Researcher: The target is a PadR N-terminal domain-containing transcription regulator from Amycolatopsis, possibly just one domain of it: MRAAREMDRLATTFLIGGTDARFTAVALRRDTGLRSSRMLPLLDEMKRLGWITTEWPETDPARAQCYYRLTERGREELSDA

The starting design is a 94-residue minibinder: PMSIEEQAEELERIAREKGAEEVEIVEEDRALRVRLRARRISQRQLRRLGDVAEQARKLFAALGADDLEILVNGQVIYSLRGGEVRVFQTVENQ

Co-folded model of the target and the binder:
């Protein structure tokens, strides 16, 4: 129940943002209100399921930040819930 | 391909299908604002706004606007400004 609600907040963020929106972990915490210890395992699960993917901008390796983005599969599967 | 007018009509239709009782679509000062009124806002209804946001982004692109906001009951739930997307969870407003 708690993990399902937290997953639902993340799914809502990605669905409203669309497949072109890129989020850092900081932005996701800010927008969902989840702590990292709760959020990061959920993001890993969503990635394992193919619902989101990670991107690393090449132009600033010294400031490398992981960006999360909704995949088309994630949009389709999460929208049907 | 839909005209701007047809896209605005489709956006209103989708918003009503997803639970909006009132829909106001305004372009002013190069900002597109989609104001929705709904009787209540559940997590399920917020998730359904993904389709509304997608249609709103299509209208936004067709208009060539600079900013996009979607509001529900006066609260901004989505903004696109300068290429930056924000999605505001409304847990405190439930």
């Amino acid at each position: 129940m708690r993990a399902a609600r937290e997953m639902d907040r993340l799914a809502t963020t990605f669905l409203i943002g669309g497949t072109d929106a890129r989020f850092t972990a900081v932005a996701l915490r800010r927008d969902t209100g989840l702590r990292s210890s709760r959020m990061l395992p959920l993001l890993d699960e969503m990635k394992r399921l193919g619902w989101i993917t990670t991107e690393w901008p090449e132009t600033d390796p010294a400031r490398a930040q992981c960006y999360y983005r909704l995949t088309e599969r994630g949009r389709e599967e999460l929208s049907d819930a | 391909p839909m005209s701007i007018e047809e896209q605005a009509e489709e956006l209103e239709r989708i918003a009503r299908e997803k639970g909006a009782e009132e829909v106001e679509i305004v372009e002013e000062d190069r900002a597109l604002r989609v104001r929705l009124r709904a009787r209540r806002i559940s997590q399920r209804q917020l998730r359904r706004l993904g389709d509304v946001a997608e249609q709103a982004r299509k209208l936004f692109a067709a208009l060539g606007a600079d900013d996009l906001e979607i509001l529900v009951n006066g609260q901004v739930i989505y903004s696109l400004r300068g290429g930056e997307v924000r999605v505001f969870q409304t847990v405190e407003n439930q």

Where do they meet?

Modeller: No binder here has been made or tested; all structures and binding effects are predictions. The site is mostly helical. From binder helix 2, Gln43 reaches target Asp8 and Thr12, Arg47 reaches target Asp8, Leu15 and Leu78, and Ala53 and Arg57 meet target Ile16, as does Tyr78 on strand 4. The binder's strand 5 and following loop meet target Arg9, Thr13, Ile16, Ala21, Phe23, Arg30 and Asp31.

Researcher: Each design is compared with the parent, the best so far. What does p.Ala53Gly/p.Tyr78His/p.Arg86Val do to the starting binder?

Modeller: It is predicted to weaken binding greatly. No reliable complex emerges. Two side chains covering target Ile16 shrink, and valine cannot keep arginine's salt bridge to target Asp31, but their effects cannot be separated.

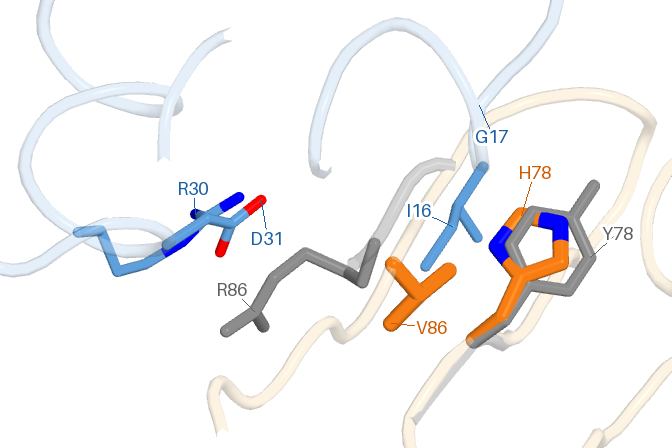
Substitutions p.Arg86Val/p.Tyr78His overlaid on the parent's pose, with old side chains gray, new ones orange, and target Ile16, Gly17, Arg30 and Asp31 blue. Only one of the repeated predictions is pictured each time, with dashes for its possible hydrogen bonds; the text goes by what most predictions agree on, which may be fewer bonds.

Researcher: And p.Ala38Phe/p.Gln43Arg/p.Arg86Glu?

Modeller: That comes out ahead in the prediction and becomes the parent. Arg43 adds a salt bridge to target Asp8 and keeps the hydrogen bond to Thr12. Glu86 gives up the bridge to target Asp31 but removes a positive charge beside target Arg30. Loop position 38 makes no lasting contact either way. No single substitution can take the credit.

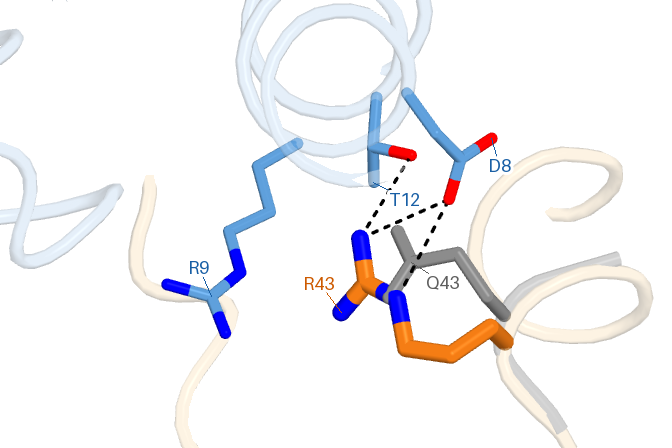
Substitution p.Gln43Arg beside target Asp8, Arg9 and Thr12.

Researcher: What about p.Gln89His, in the loop after strand 5?

Modeller: Predicted affinity decreases. Histidine keeps the hydrogen bonds to target Arg9 and Thr13 but loses those to Asp31. Glutamine's flexible amide probably serves this polar cluster better than a ring.

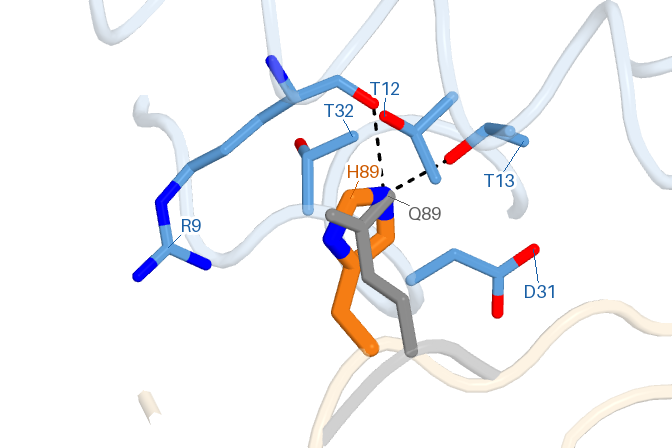
Substitution p.Gln89His among target Arg9, Thr12, Thr13, Asp31 and Thr32.

Researcher: And p.Arg47Tyr, on helix 2?

Modeller: It is a far poorer predicted binder. Tyrosine still lies against target Leu15 and bonds to the Leu78 backbone, but binder positions 47 and 43 both lose their salt bridges to target Asp8. Added packing on target Ala11 apparently cannot compensate.

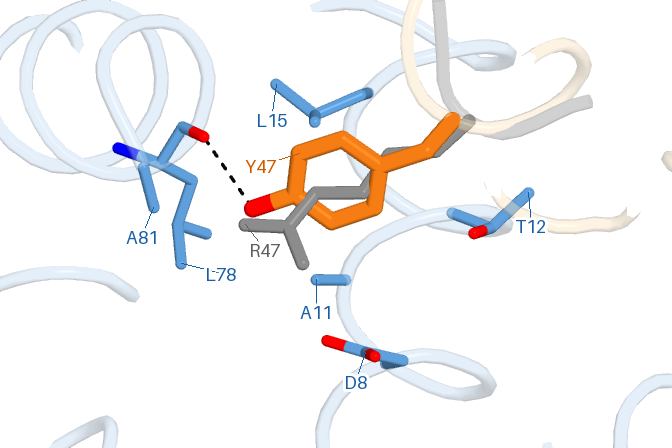
Substitution p.Arg47Tyr with target Asp8, Ala11, Leu15 and Leu78.

Researcher: How does p.Val87Arg fare, on strand 5?

Modeller: Predicted affinity decreases sharply. Valine nestles against target Thr13, Ile16 and Phe23, whereas arginine only grazes Asp31, and binder Arg43 and Gln89 lose hydrogen bonding too. A long, charged side chain seems ill suited to this largely nonpolar patch.

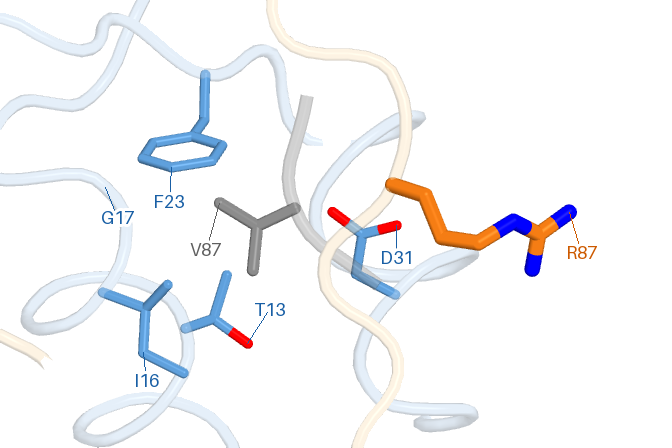
Substitution p.Val87Arg with target Thr13, Ile16, Phe23 and Asp31.

Researcher: What happens with p.Arg47Gly?

Modeller: It comes out behind in the prediction. Glycine gives up arginine's hold on target Asp8, Leu15 and Leu78, and binder Ala53 and Arg57 let go of target Ile16. Binder Arg43 keeps its salt bridge, which may explain why this costs less than tyrosine.

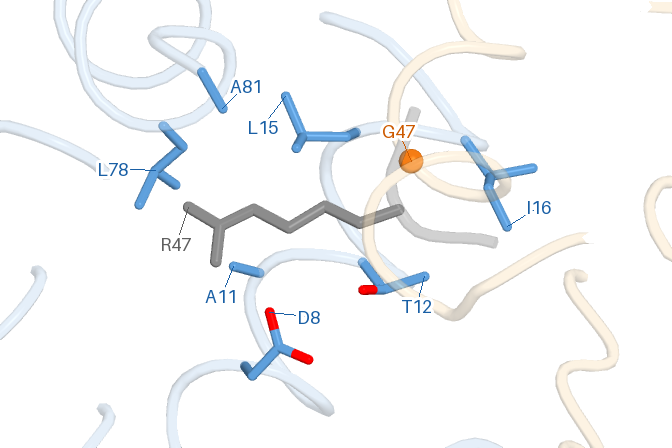
Substitution p.Arg47Gly near target Asp8, Leu15, Ile16 and Leu78.

Researcher: And p.Val87Ile?

Modeller: It is predicted to weaken binding. Isoleucine covers the same target residues as valine, but binder Tyr78 loses its packing on target Gly17, and binder Gln89 its packing on target Asp31. Even one extra carbon may crowd this spot.

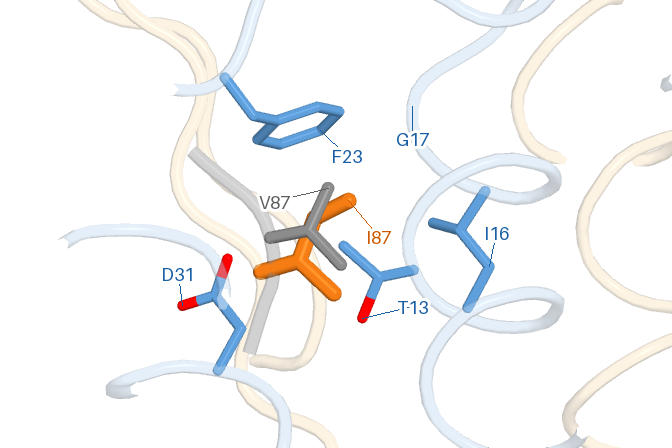
Substitution p.Val87Ile with target Thr13, Ile16, Gly17, Phe23 and Asp31.

Researcher: What about p.Leu46Ala/p.Tyr78Asn/p.Val85Ala?

Modeller: The combination is predicted to be very damaging, leaving the binder's placement uncertain. In the parent, Leu46 rests on target Thr12, Tyr78 on Ile16 and Gly17, and Val85 on Ala21. Shrinking all three plausibly leaves too little surface buried.

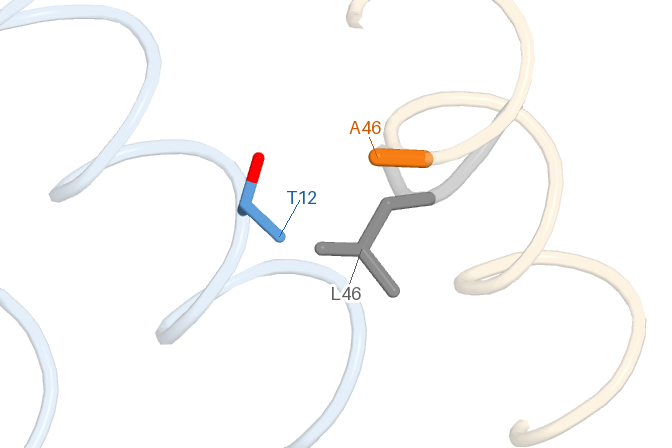
Substitution p.Leu46Ala overlaid on the parent's pose beside target Thr12.

Researcher: And p.Gln7Asn/p.Phe88Pro/p.Gln89Asp?

Modeller: It falls far behind in the prediction, with no dependable pose. Aspartate would replace Gln89's hydrogen-bonding amide with a negative charge near target Asp31, and proline could distort the loop. Both are inferences. Binder Gln7, on helix 1, has no stable target contact to lose.

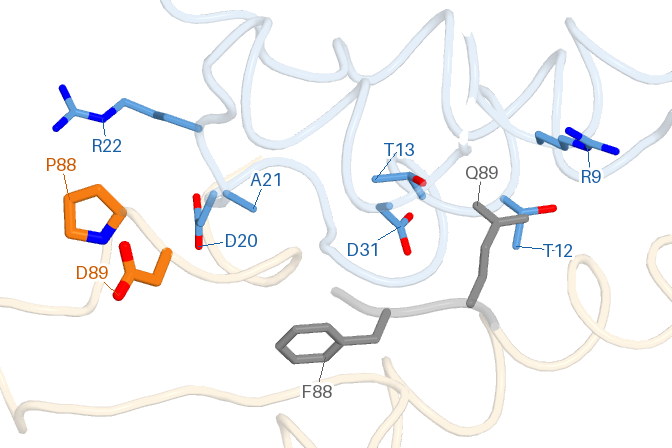
Substitutions p.Gln89Asp/p.Phe88Pro overlaid on the parent's pose near target Arg9, Thr12, Thr13 and Asp31.

Researcher: How about p.Ala53Val/p.Ile77Lys/p.Glu86Met?

Modeller: Predicted affinity decreases greatly. Val53 only brushes target Ile16, where alanine sits snugly, and binder Arg57 loses its bond to that residue's backbone. Lys77 stays marginal, while Met86 settles against target Arg30. Bulk at 53 may push the helix away, though that change is not isolated.

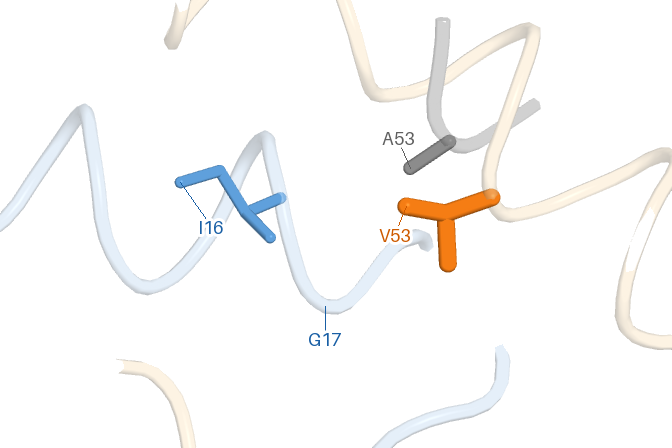
Substitution p.Ala53Val beside target Ile16 and Gly17.

Researcher: What does the reversion p.Arg43Gln do?

Modeller: It is predicted to be tolerated, with essentially no change, and the parent keeps Arg43. Glutamine retains the hydrogen bond to target Thr12 without the bridge to Asp8. The earlier gain therefore probably owes more to binder Phe38, Glu86 or both.

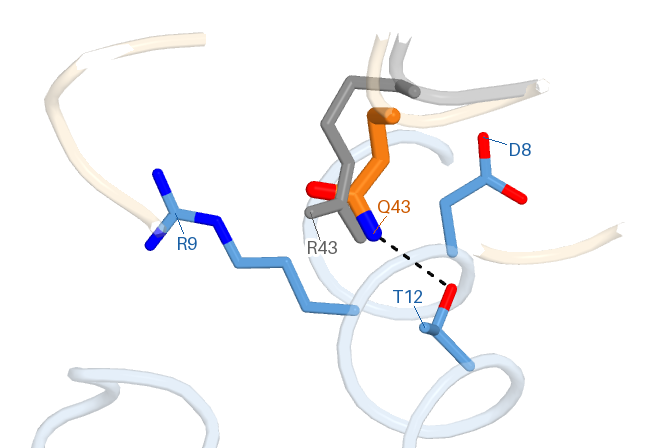
Substitution p.Arg43Gln beside target Asp8, Arg9 and Thr12.

Researcher: And p.Glu54Arg, on helix 2?

Modeller: That is a much poorer predicted binder. Glutamate lies at the fringe of target Gly18 and Arg75, and the substitution brings a positive charge close to that arginine. Repulsion may shift the helix, since binder Arg43 loses its bond to target Thr12, and Ala53 and Arg57 disengage from target Ile16.

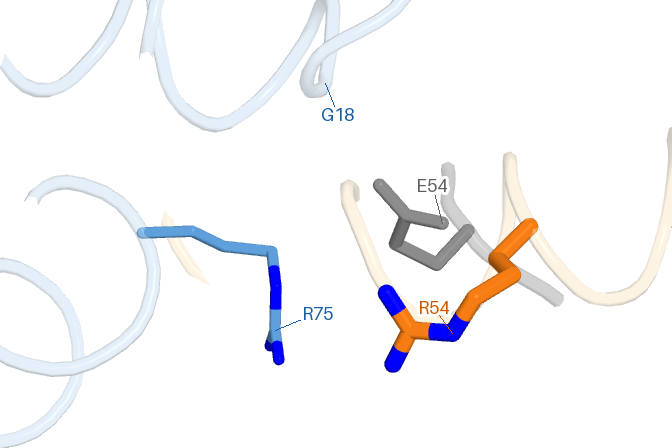
Substitution p.Glu54Arg near target Gly18 and Arg75.

Researcher: What about p.Ala53Leu/p.Tyr78Trp/p.Phe88Leu?

Modeller: It is predicted to weaken binding severely, and no trustworthy arrangement results. Binder Ala53 and Tyr78 both lie against target Ile16, so enlarging them together may overfill the space. Replacing Phe88, which skims target Asp31, could also contribute.

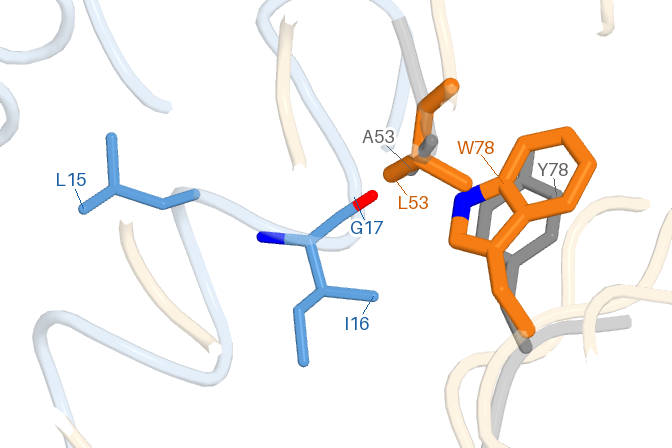
Substitutions p.Tyr78Trp/p.Ala53Leu with target Leu15, Ile16 and Gly17.

Researcher: And p.Arg47Gln/p.Gly50Lys/p.Arg57Gly, all on helix 2?

Modeller: This comes out far behind in the prediction, without a settled pose. It removes the arginines that engage target Asp8 and the Ile16 backbone, and puts lysine where glycine lies near target Leu15 and Ile16. Any of these could be responsible.

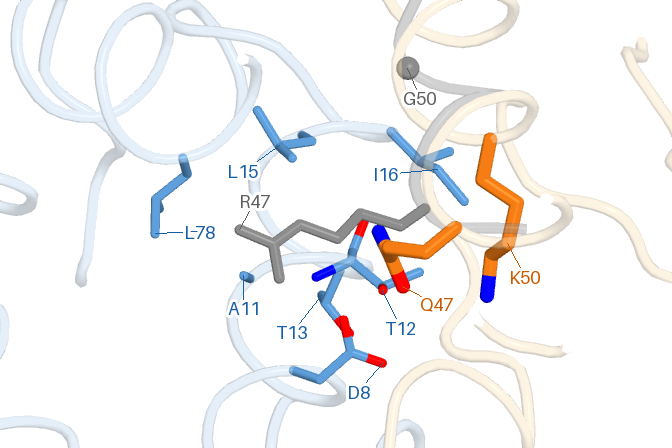
Substitutions p.Arg47Gln/p.Gly50Lys overlaid on the parent's pose near target Asp8, Leu15, Ile16 and Leu78.

Researcher: How does p.Gln89Met fare?

Modeller: It is a poorer predicted binder. Methionine keeps the packing on target Thr12 and Asp31 and the backbone bond to Asp31, but loses the side-chain hydrogen bonds to Arg9, Thr13 and Asp31. As with histidine, this suggests the amide matters.

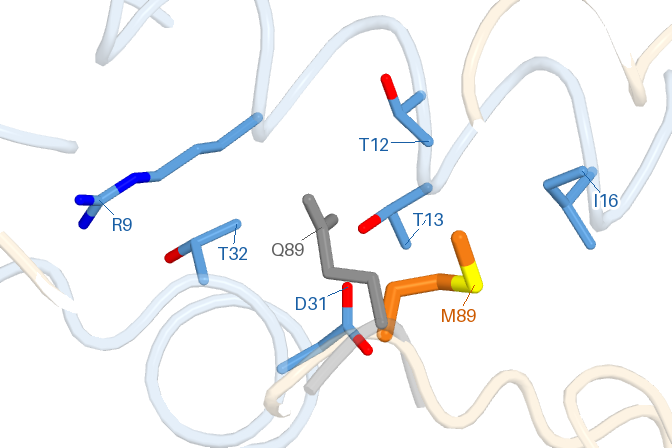
Substitution p.Gln89Met among target Arg9, Thr12, Thr13 and Asp31.

Researcher: And p.Leu49Gln/p.Gly50Ile/p.Ile77Val?

Modeller: Predicted affinity decreases steeply. Ile50 now rests on target Leu15, but binder Arg47 no longer does, and binder Ala53 leaves target Ile16. Positions 49 and 77 are marginal before and after. Isoleucine may act as a wedge, although its effect is not isolated.

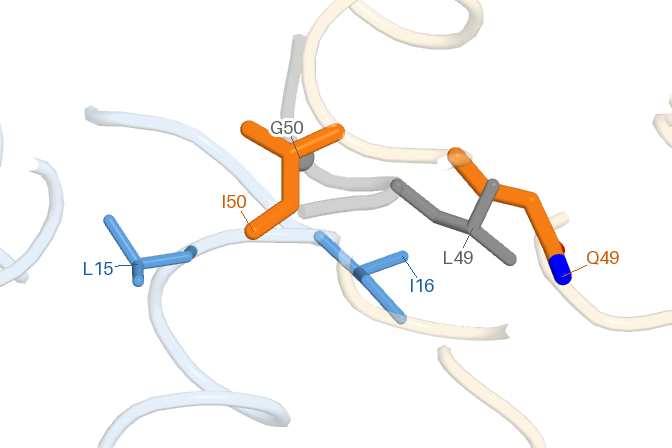
Substitutions p.Gly50Ile/p.Leu49Gln beside target Leu15 and Ile16.

Researcher: What about p.Arg47Lys/p.Ile77Thr/p.Val87Leu?

Modeller: It is predicted to be highly damaging, and the binder cannot be placed reliably. Lysine keeps the charge but may not span target Asp8 and Leu78 as arginine does. Leucine may crowd valine's spot, and threonine adds polarity near target Ile16.

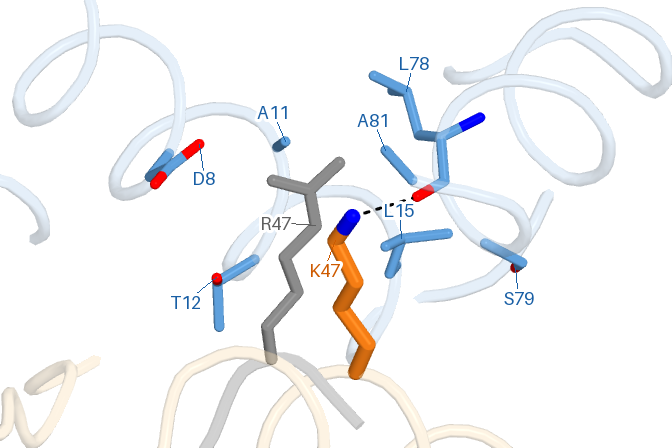
Substitution p.Arg47Lys with target Asp8, Leu15 and Leu78.

Researcher: And p.Leu63Ala, on helix 2?

Modeller: It is predicted to strengthen binding, and this design becomes the parent. Neither side chain touches the target consistently, so the contacts do not explain the gain.

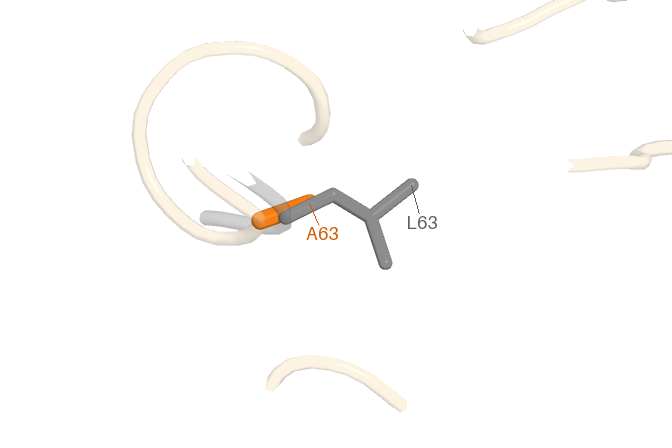
Substitution p.Leu63Ala, with no target residue near enough to draw.

Researcher: How about p.Gly50Ala/p.Glu86Arg/p.Gln89His?

Modeller: It comes out behind in the prediction. Ala50 gains packing on target Leu15, and Arg86 restores the bridge to target Asp31 along with the like charge beside Arg30. His89 loses glutamine's hydrogen bonds to target Arg9 and Asp31. Histidine alone is unfavorable in the previous parent, so it plausibly contributes here.

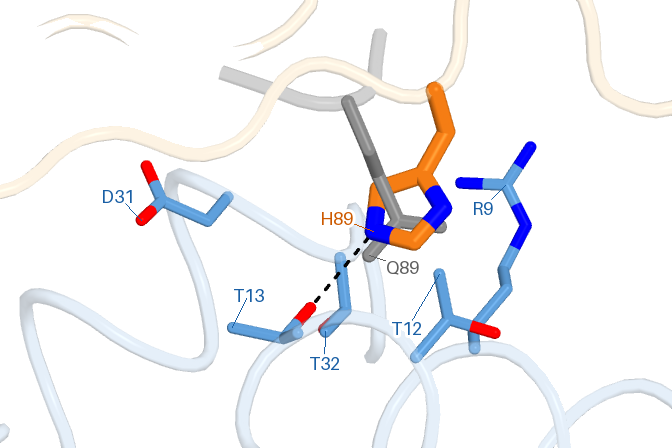
Substitution p.Gln89His with target Arg9, Thr12, Thr13, Asp31 and Thr32.

Researcher: Which design is best overall?

Modeller: The one carrying p.Ala38Phe/p.Gln43Arg/p.Leu63Ala/p.Arg86Glu, a far better predicted binder than the start, with a confidently modelled interface: PMSIEEQAEELERIAREKGAEEVEIVEEDRALRVRLRFRRISRRQLRRLGDVAEQARKLFAAAGADDLEILVNGQVIYSLRGGEVEVFQTVENQ

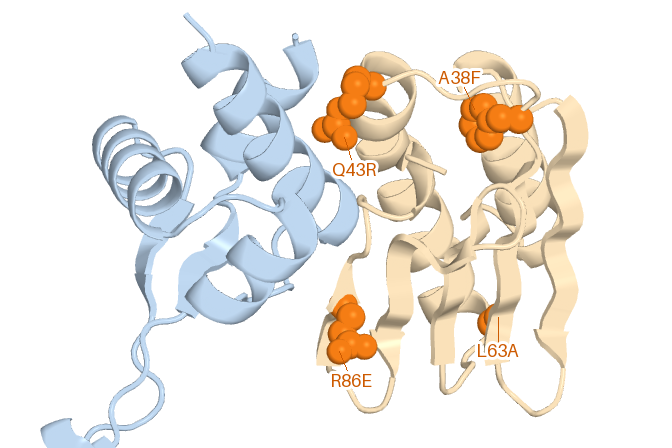
The final complex, with the target pale blue, the binder pale orange and side chains that differ from the start as orange spheres.

Researcher: What does this target want from a binder?

Modeller: The predictions favor a close fit around target Ile16, supplied by small Ala53, aromatic Tyr78 and compact Val87, with Arg57 bonding to the target backbone there. Of these, only Val87 is varied alone. They also favor Arg47, linking target Asp8, Leu15 and Leu78, and the amide of Gln89, bonding to target Arg9, Thr13 and Asp31. Binder position 43 accepts arginine or glutamine. Ala63 is favored for reasons the contacts leave open, and Phe38 and Glu86 are supported only together.

They disfavor positive charge at binder position 54, facing target Arg75, larger side chains at 87 and, less certainly, added bulk at 50 and 53.